# Designing a minibinder against ribosomal protein uL23

The target is bacterial large ribosomal subunit protein uL23: MKNAHDIIRRPLVTEKSMGLAERQVYTFEVAGDANKIEIAKAVETVFPGVKVVKVNTMWVPAKRKRFGRHVGYTSKWKKAMVTLTEDSQQLDFFGQA

The starting design is a minibinder of 76 residues: HELSPLEISIRMLRRWIRDAQKRIAEIERMLANAEEEGYSEEFVAELRREYREKMAELAFSEYNLARYEARLAAQQ

Predicted structure:
Amino acid sequence: MKNAHDIIRRPLVTEKSMGLAERQVYTFEVAGDANKIEIAKAVETVFPGVKVVKVNTMWVPAKRKRFGRHVGYTSKWKKAMVTLTEDSQQLDFFGQA
Amino acid sequence: HELSPLEISIRMLRRWIRDAQKRIAEIERMLANAEEEGYSEEFVAELRREYREKMAELAFSEYNLARYEARLAAQQ
Repeated sequence: MKNAHDIIRRPLVTEKSMGLAERQVYTFEVAGDANKIEIAKAVETVFPGVKVVKVNTMWVPAKRKRFGRHVGYTSKWKKAMVTLTEDSQQLDFFGQA
Repeated sequence: HELSPLEISIRMLRRWIRDAQKRIAEIERMLANAEEEGYSEEFVAELRREYREKMAELAFSEYNLARYEARLAAQQ
């Protein structure tokens, strides 16, 4: 079993994800080989005070990038949207515990 | 000796803060050099969007770090 810090790589905070956070849905980049059960356990490990209701995952595809005279590619990566119970600790700036 | 749940959280959040700060500094350098490097208007707009997102990720991580650090200190 992978460690929680190997599974949950970073939080994603965008205008869209901030709107979801009002409903206790938080978005993360996760390890590509992590399944929903592993992600749920990892989130509960990283954030004492929360319980996970469900996890939805999707792949974000690789993109060709051009900057100046250079061309590169982003790697595809896995996004997880994690729904917490209503009585879980709020994780965003606008929540109060 | 094993880390407690709070220590695991604090360690992770500190890593996320460091990574976000590193990327923010990189974007700041890229934006400062954009004219010299010949970046397109589209690419500059993308860098500015990423900058705002990284600032928000940093704020998320700092908020939670402060709360878990306070909780750990209260256990002394």

Nothing here has been assayed: all structures and effects on binding are computed.

The binder lays two helices across the target. Helix 1 meets target His5, Val46 and the stretch from Ile8 to Pro11. Helix 2 runs from target Lys65 and Phe67, past Thr14 and Arg10, to a largely nonpolar patch formed by Pro11, Val13, Tyr26, Phe47 and Leu91. Each step mutates the parent sequence, meaning the best design so far, and its mutations are carried forward only if predicted binding improves.

Step 1. With isoleucine in place of Ser9, predicted binding deteriorates sharply relative to the parent sequence. The serine, on helix 1, hydrogen-bonds to the backbone of target Val46. The mutant cannot be placed reliably on the target, so the cause is an inference: isoleucine has no hydroxyl, and its branched side chain may crowd the site.

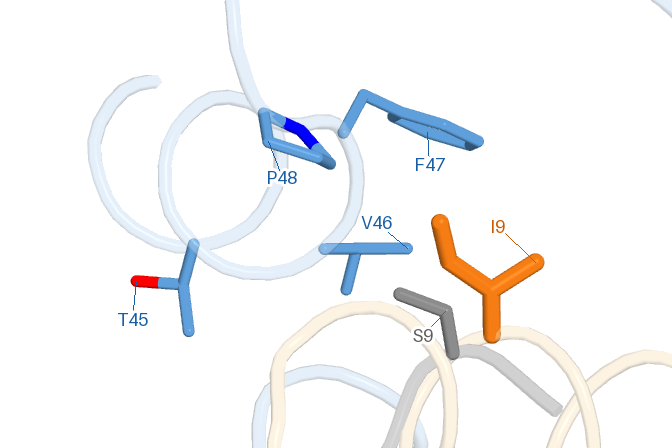
Isoleucine (orange) in place of Ser9 (gray), with target Thr45, Val46, Phe47 and Pro48 in blue. Only one of the repeated predictions is pictured each time, with dashes for its possible hydrogen bonds; a bond that most other predictions lack is treated as absent in the text.

Step 2. Leucine in place of Phe43, glutamine in place of Glu53 and phenylalanine in place of Tyr68: modelled binding declines versus the parent sequence. Binder Leu43 loses hold of target Phe67, which binder Met30 now touches, while Gln53 still meets target Thr14. Binder Phe68 stays against target Phe47 and Pro48 but lacks the hydroxyl for hydrogen bonds to Pro48 and Gln89. The salt bridge from binder Glu46 to target Lys65 also disappears, so several losses may contribute.

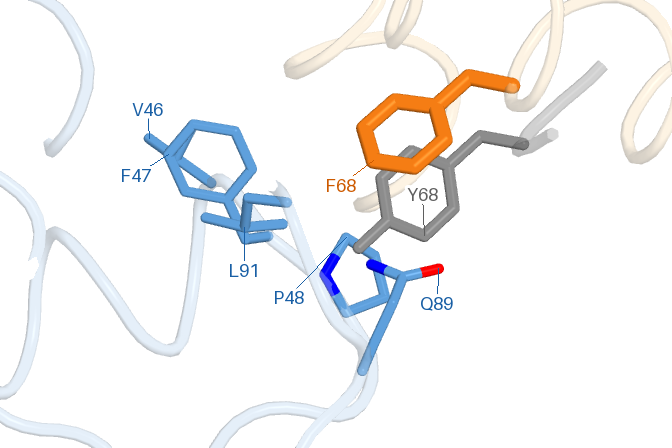
Phenylalanine in place of Tyr68, with target Phe47, Pro48 and Gln89.

Step 3. The mutant with alanine in place of Gly38 and asparagine in place of Phe60 is predicted to be strongly affinity-reducing. Binder Gly38, in the loop, only grazes target Gly68, whereas Phe60 sits against the target's nonpolar patch. No dependable complex emerges. Trading that ring for a small amide is the likelier cause, though the mutations are not tested separately.

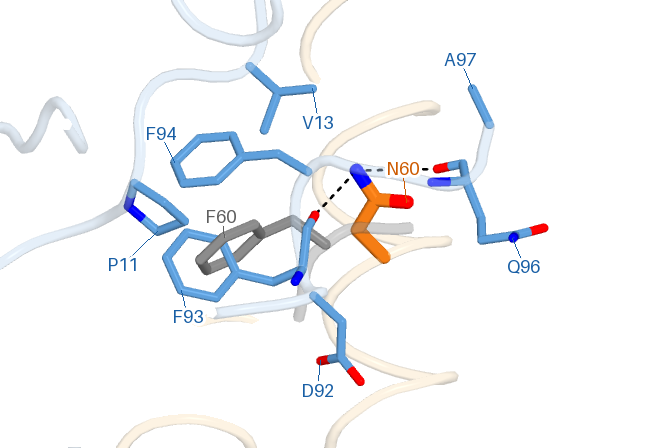
Asparagine in place of Phe60, with target Pro11, Val13, Asp92 and Phe93.

Step 4. When arginine is introduced in place of Glu57, computed binding is greatly weakened. The glutamate, on helix 2, forms a salt bridge with target Arg10 and rests against Pro11 and Val13. The mutant's position is uncertain, but reversing the charge probably turns attraction into repulsion.

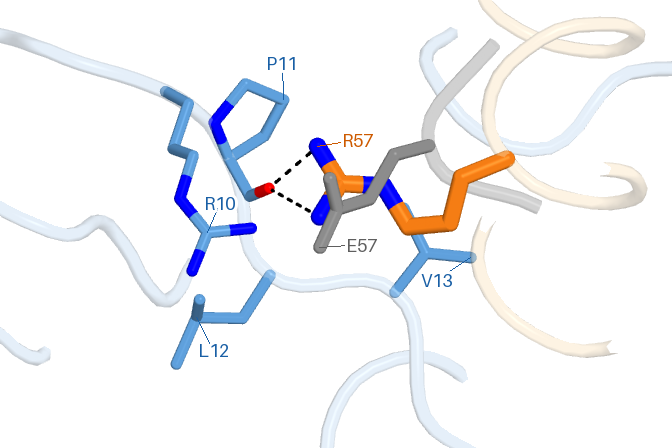
Arginine in place of Glu57, with target Arg10, Pro11, Leu12 and Val13.

Step 5. A binder with glutamine in place of Phe60 and lysine in place of Arg67 is expected to bind far more weakly than the parent sequence. Its contacts cannot be assigned with confidence. Polar glutamine presumably covers the nonpolar patch poorly, and lysine may not reproduce the arginine's hydrogen bond to the backbone of target Gln90.

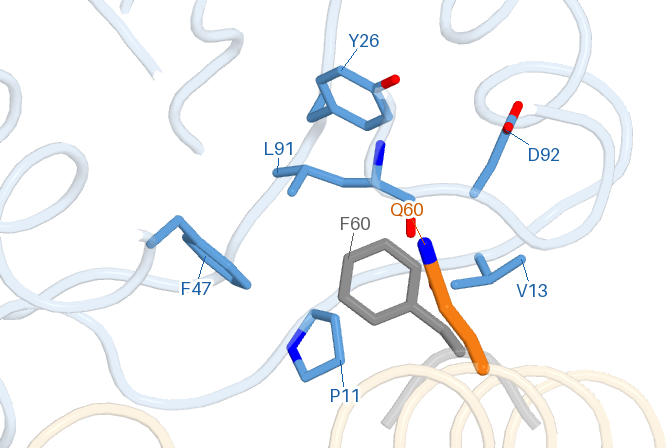
Glutamine in place of Phe60, laid onto the earlier design's pose, with target Pro11, Val13, Tyr26, Phe47 and Leu91.

Step 6. Aspartate in place of Glu46, together with leucine in place of Tyr68, seems to diminish predicted affinity severely. No trustworthy arrangement is found. Aspartate keeps the charge but may be too short to reach target Lys65, while leucine offers target Phe47, Pro48 and Gln89 neither a ring nor a hydroxyl.

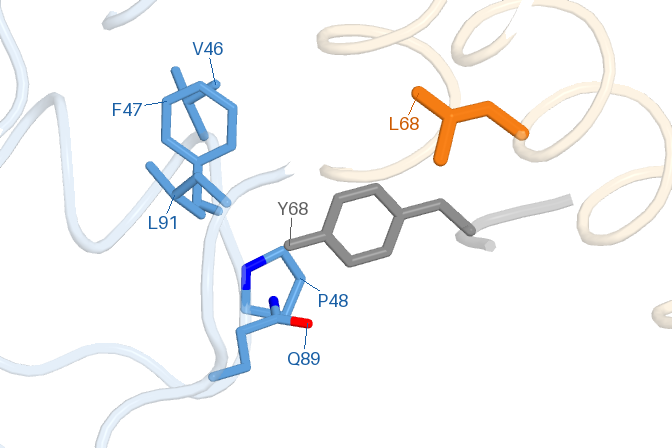
Leucine in place of Tyr68, with target Phe47, Pro48 and Gln89.

Step 7. With glutamine in place of Met12 and asparagine in place of Glu53, predicted binding persists about unchanged. Binder Gln12, similar in length to methionine, keeps the contacts with target His5 and Val46 and adds a hydrogen bond to the backbone of target Ile8. Binder Asn53 still meets target Thr14, but binder Arg15 loses its bond to the His5 backbone. Gains and losses may cancel, and the parent sequence stays.

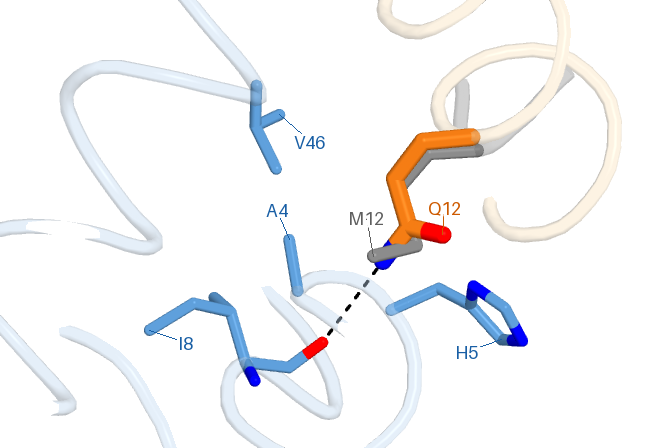
Glutamine in place of Met12, with target Ala4, His5, Ile8 and Val46.

Step 8. Isoleucine in place of Trp16, tyrosine in place of Lys54 and valine in place of Glu57: modelled binding falls steeply versus the parent sequence. The tryptophan spans target Ile8 to Pro11 and reaches Phe28 and Phe47. The new contacts are unresolved, but losing this ring and the salt bridge to target Arg10 plausibly outweighs any relief from removing the lysine's positive charge near that arginine.

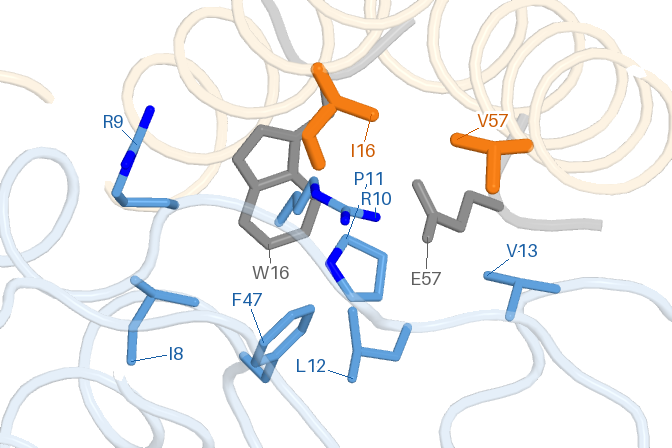
Isoleucine in place of Trp16 and valine in place of Glu57, with target Ile8 to Val13 and Phe47.

Step 9. The mutant with glutamine in place of Glu46 and proline in place of Asn64 is computed to be strongly affinity-reducing. In the parent sequence, Glu46 pairs with target Lys65 and Asn64 hydrogen-bonds to the backbone of target Leu91. The mutant has no well-defined placement. Both interactions are probably lost, and proline may also distort helix 2.

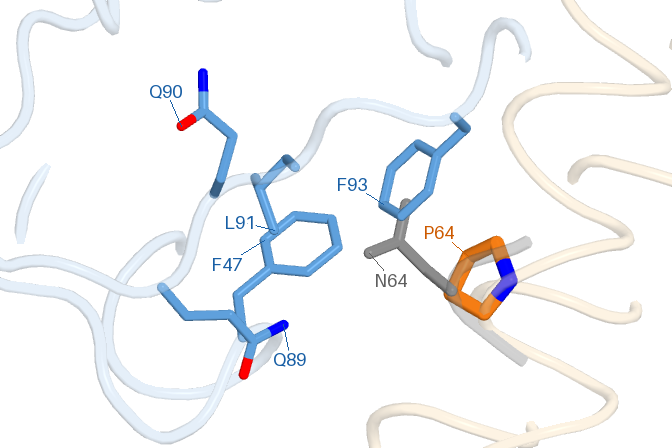
Proline in place of Asn64, with target Phe47, Gln90 and Leu91.

Step 10. When glutamine is introduced in place of both Glu53 and Glu57, predicted binding is weakened. Binder Gln53 now only brushes target Val13 and Thr14. Binder Gln57 keeps its contact with target Pro11 but loses Val13 and the salt bridge to Arg10. Glutamine is nearly the same shape as glutamate, which suggests that charge matters, most obviously at position 57.

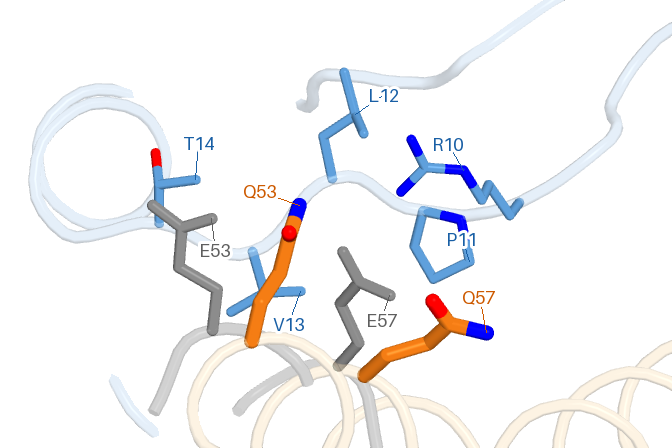
Glutamine in place of Glu53 and Glu57, with target Arg10 to Thr14.

Step 11. A binder with tryptophan in place of Glu53, tyrosine in place of Ala56 and valine in place of Glu57 is expected to bind much more weakly than the parent sequence. No reliable complex shows why. Valine cannot form the salt bridge, and the large rings may not fit where the old residues meet target Thr14 and Val13.

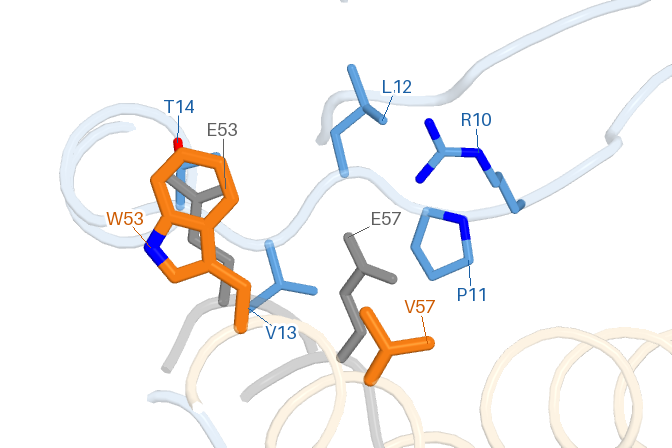
Tryptophan in place of Glu53 and valine in place of Glu57, with target Arg10 to Thr14.

Step 12. Tyrosine in place of Glu46, methionine in place of Phe60 and tyrosine in place of Arg71 seem to diminish computed affinity greatly. The mutations remove the partner of target Lys65, the ring on the nonpolar patch, and an arginine that hydrogen-bonds to target Pro48 and Gln89. With the new geometry in doubt, the blame cannot be apportioned.

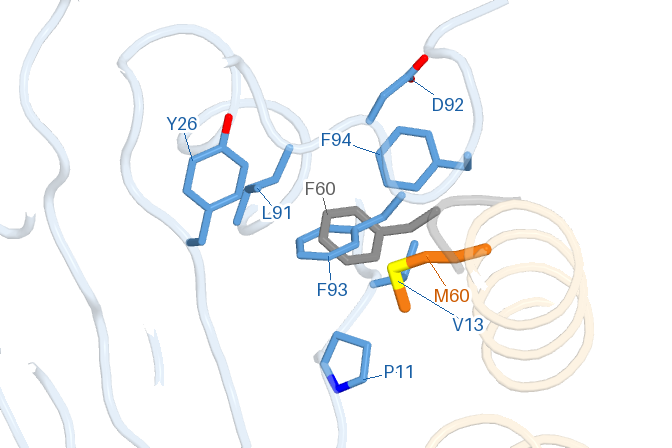
Methionine in place of Phe60, with target Pro11, Val13, Tyr26 and Leu91.

Step 13. With histidine in place of Leu13 and phenylalanine in place of Trp16, predicted binding improves relative to the parent sequence. The leucine hardly reaches target Phe47, whereas histidine lies against Val46 and Phe47 and hydrogen-bonds to the Val46 backbone. Binder Phe16 still covers target Ile8 to Pro11 and gains Val46, giving up Phe28, Phe47 and a bond to the Arg9 backbone. Nearby, binder Ile8 now meets target Thr45, and binder Ser9 meets target Val46 and Pro48, although binder Tyr68 loses its hydrogen bond to Pro48. The pair may seat helix 1 more snugly, and both mutations are carried forward.

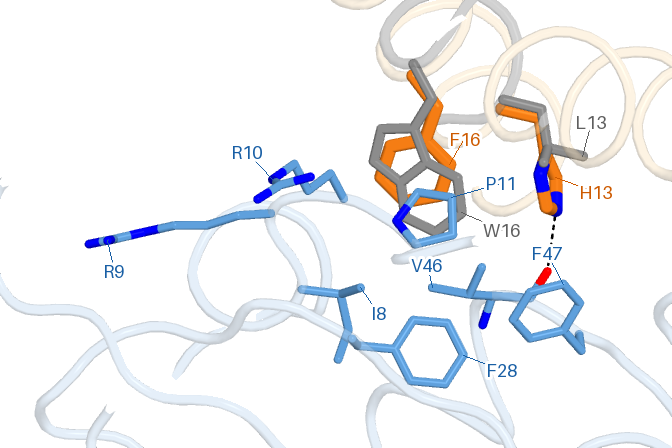
Histidine in place of Leu13 and phenylalanine in place of Trp16, with target Ile8 to Pro11, Val46 and Phe47.

Step 14. Glutamate in place of Phe43: modelled binding improves over the parent sequence. Near the start of helix 2, the new residue keeps the contact with target Phe67, adds Arg66 and hydrogen-bonds to the Gly68 backbone. Binder Tyr39 also comes against target Gly68. An acidic side chain plausibly suits this basic stretch of the target, and Glu43 joins the parent sequence.

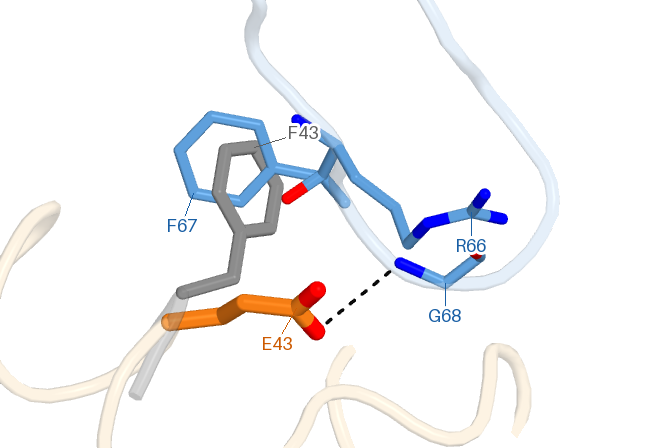
Glutamate in place of Phe43, with target Arg66, Phe67 and Gly68.

Step 15. The mutant with methionine in place of Phe16 and aspartate in place of Glu57 is predicted to be strongly affinity-reducing. It finds no convincing seat on the target. Flexible methionine may cover target Ile8 to Pro11 less well than a ring, and aspartate may fall short of target Arg10. Either could account for the loss.

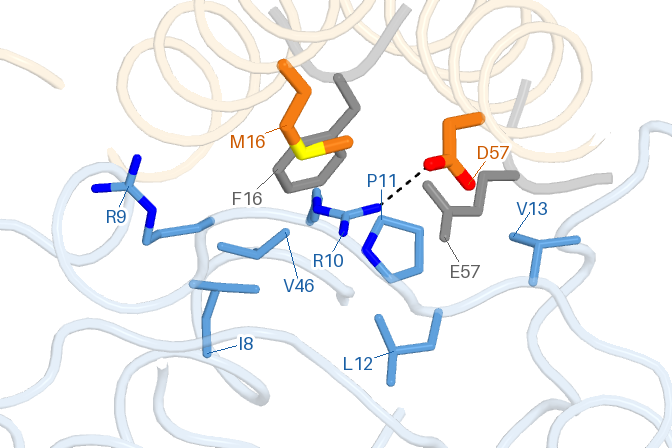
Methionine in place of Phe16 and aspartate in place of Glu57, with target Ile8 to Val13 and Val46.

Step 16. When histidine is introduced in place of Asn64, computed binding is weakened. Histidine keeps the contact with target Phe47 and the bond to the Leu91 backbone, and it also presses against Leu91. The cost appears to fall on its neighbours: binder Arg67 loses target Gln89 and Gln90, and binder Ala59 loses target Phe93. The bulkier ring may nudge this end of helix 2 out of position.

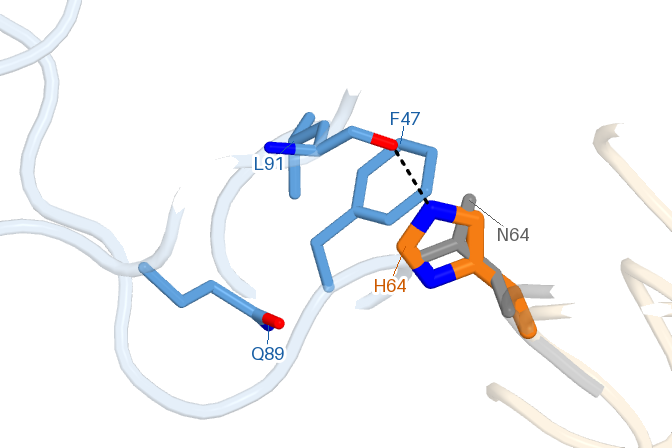
Histidine in place of Asn64, with target Phe47, Gln89 and Leu91.

Step 17. A binder with asparagine in place of Glu53, arginine in place of Lys54 and histidine in place of Tyr63 is expected to bind more strongly than the parent sequence. Binder Asn53 keeps target Thr14, and Arg54 now lies against target Arg10 despite their like charges. Binder His63 retains target Phe93 but not Leu91. Elsewhere, binder Glu57 gains a hydrogen bond to the backbone of target Val13, while Tyr68 loses one to target Gln89. These mixed changes do not clearly explain the gain, and all three mutations are kept as a set.

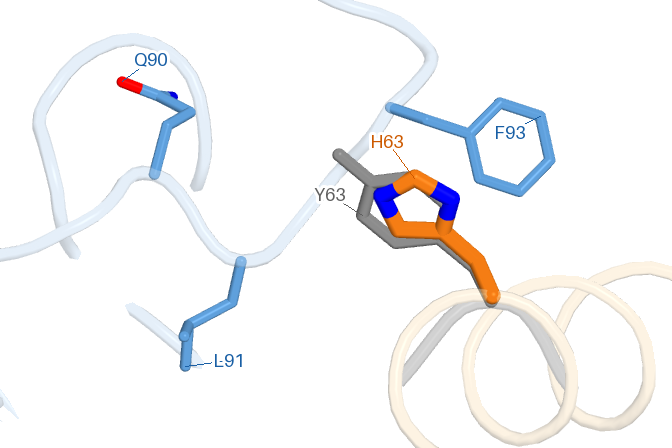
Histidine in place of Tyr63, with target Gln90, Leu91 and Phe93.

Step 18. Alanine in place of Met12 seems to diminish predicted affinity. Alanine still touches target His5 and Val46 but no longer reaches Ala4. Binder His13 also loses its hydrogen bond to target Val46, and Ala59 its contact with target Phe93. Since glutamine is tolerated here in step 7, length may matter more than nonpolar character. Methionine stays.

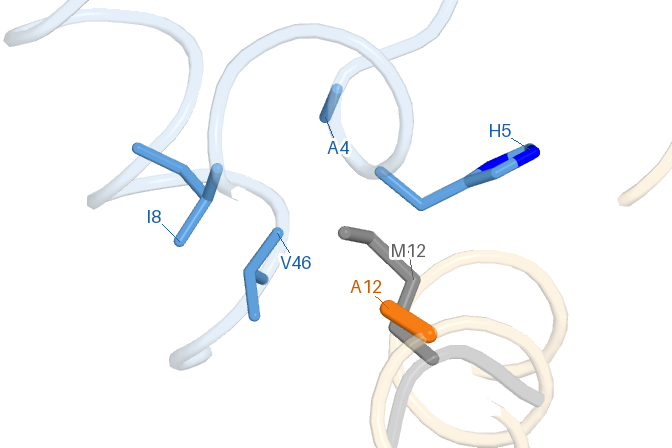
Alanine in place of Met12, with target Ala4, His5, Ile8 and Val46.

The best design overall comes from step 17 and carries His13, Phe16, Glu43, Asn53, Arg54 and His63. Its interface is modelled with confidence, and it is predicted to bind far better than the starting design.

Its sequence is: HELSPLEISIRMHRRFIRDAQKRIAEIERMLANAEEEGYSEEEVAELRREYRNRMAELAFSEHNLARYEARLAAQQ

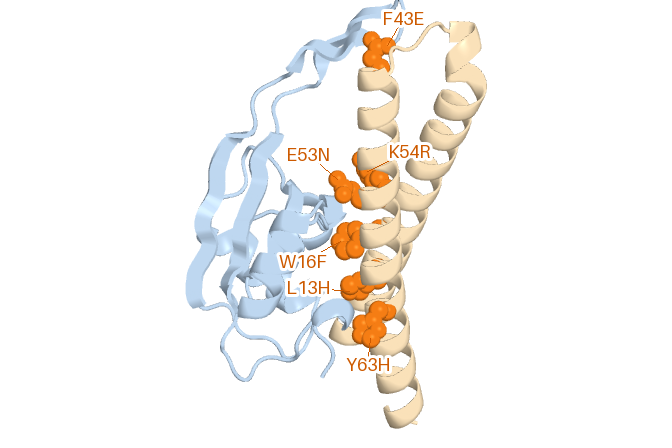
The whole final complex, with the target pale blue, the binder pale orange and side chains that differ from the start as orange spheres.

At the centre of this interface, the predictions favor an aromatic ring at binder position 60 on the target's nonpolar patch, and glutamate at 57 facing target Arg10. On helix 1 they favor a small hydrogen-bonding serine at 9, a long side chain at 12, and histidine at 13 paired with phenylalanine at 16, all gathered around target Val46. Along helix 2 they favor glutamates at 43 and 46 by the target's basic stretch, a compact asparagine at 64, and Arg67, Tyr68 and Arg71 by target Pro48, Gln89 and Gln90. Asn53, Arg54 and His63 are supported as a group.

The evidence is most direct for binder positions 9, 12, 43, 57 and 64, each mutated alone, while the other preferences rest on contacts and combined mutations. The predictions argue against reversing or removing the charge at 57, giving up the rings at 16 and 60, adding bulk at 9 or 64, trimming position 12 to alanine, and putting proline at 64 within the helix.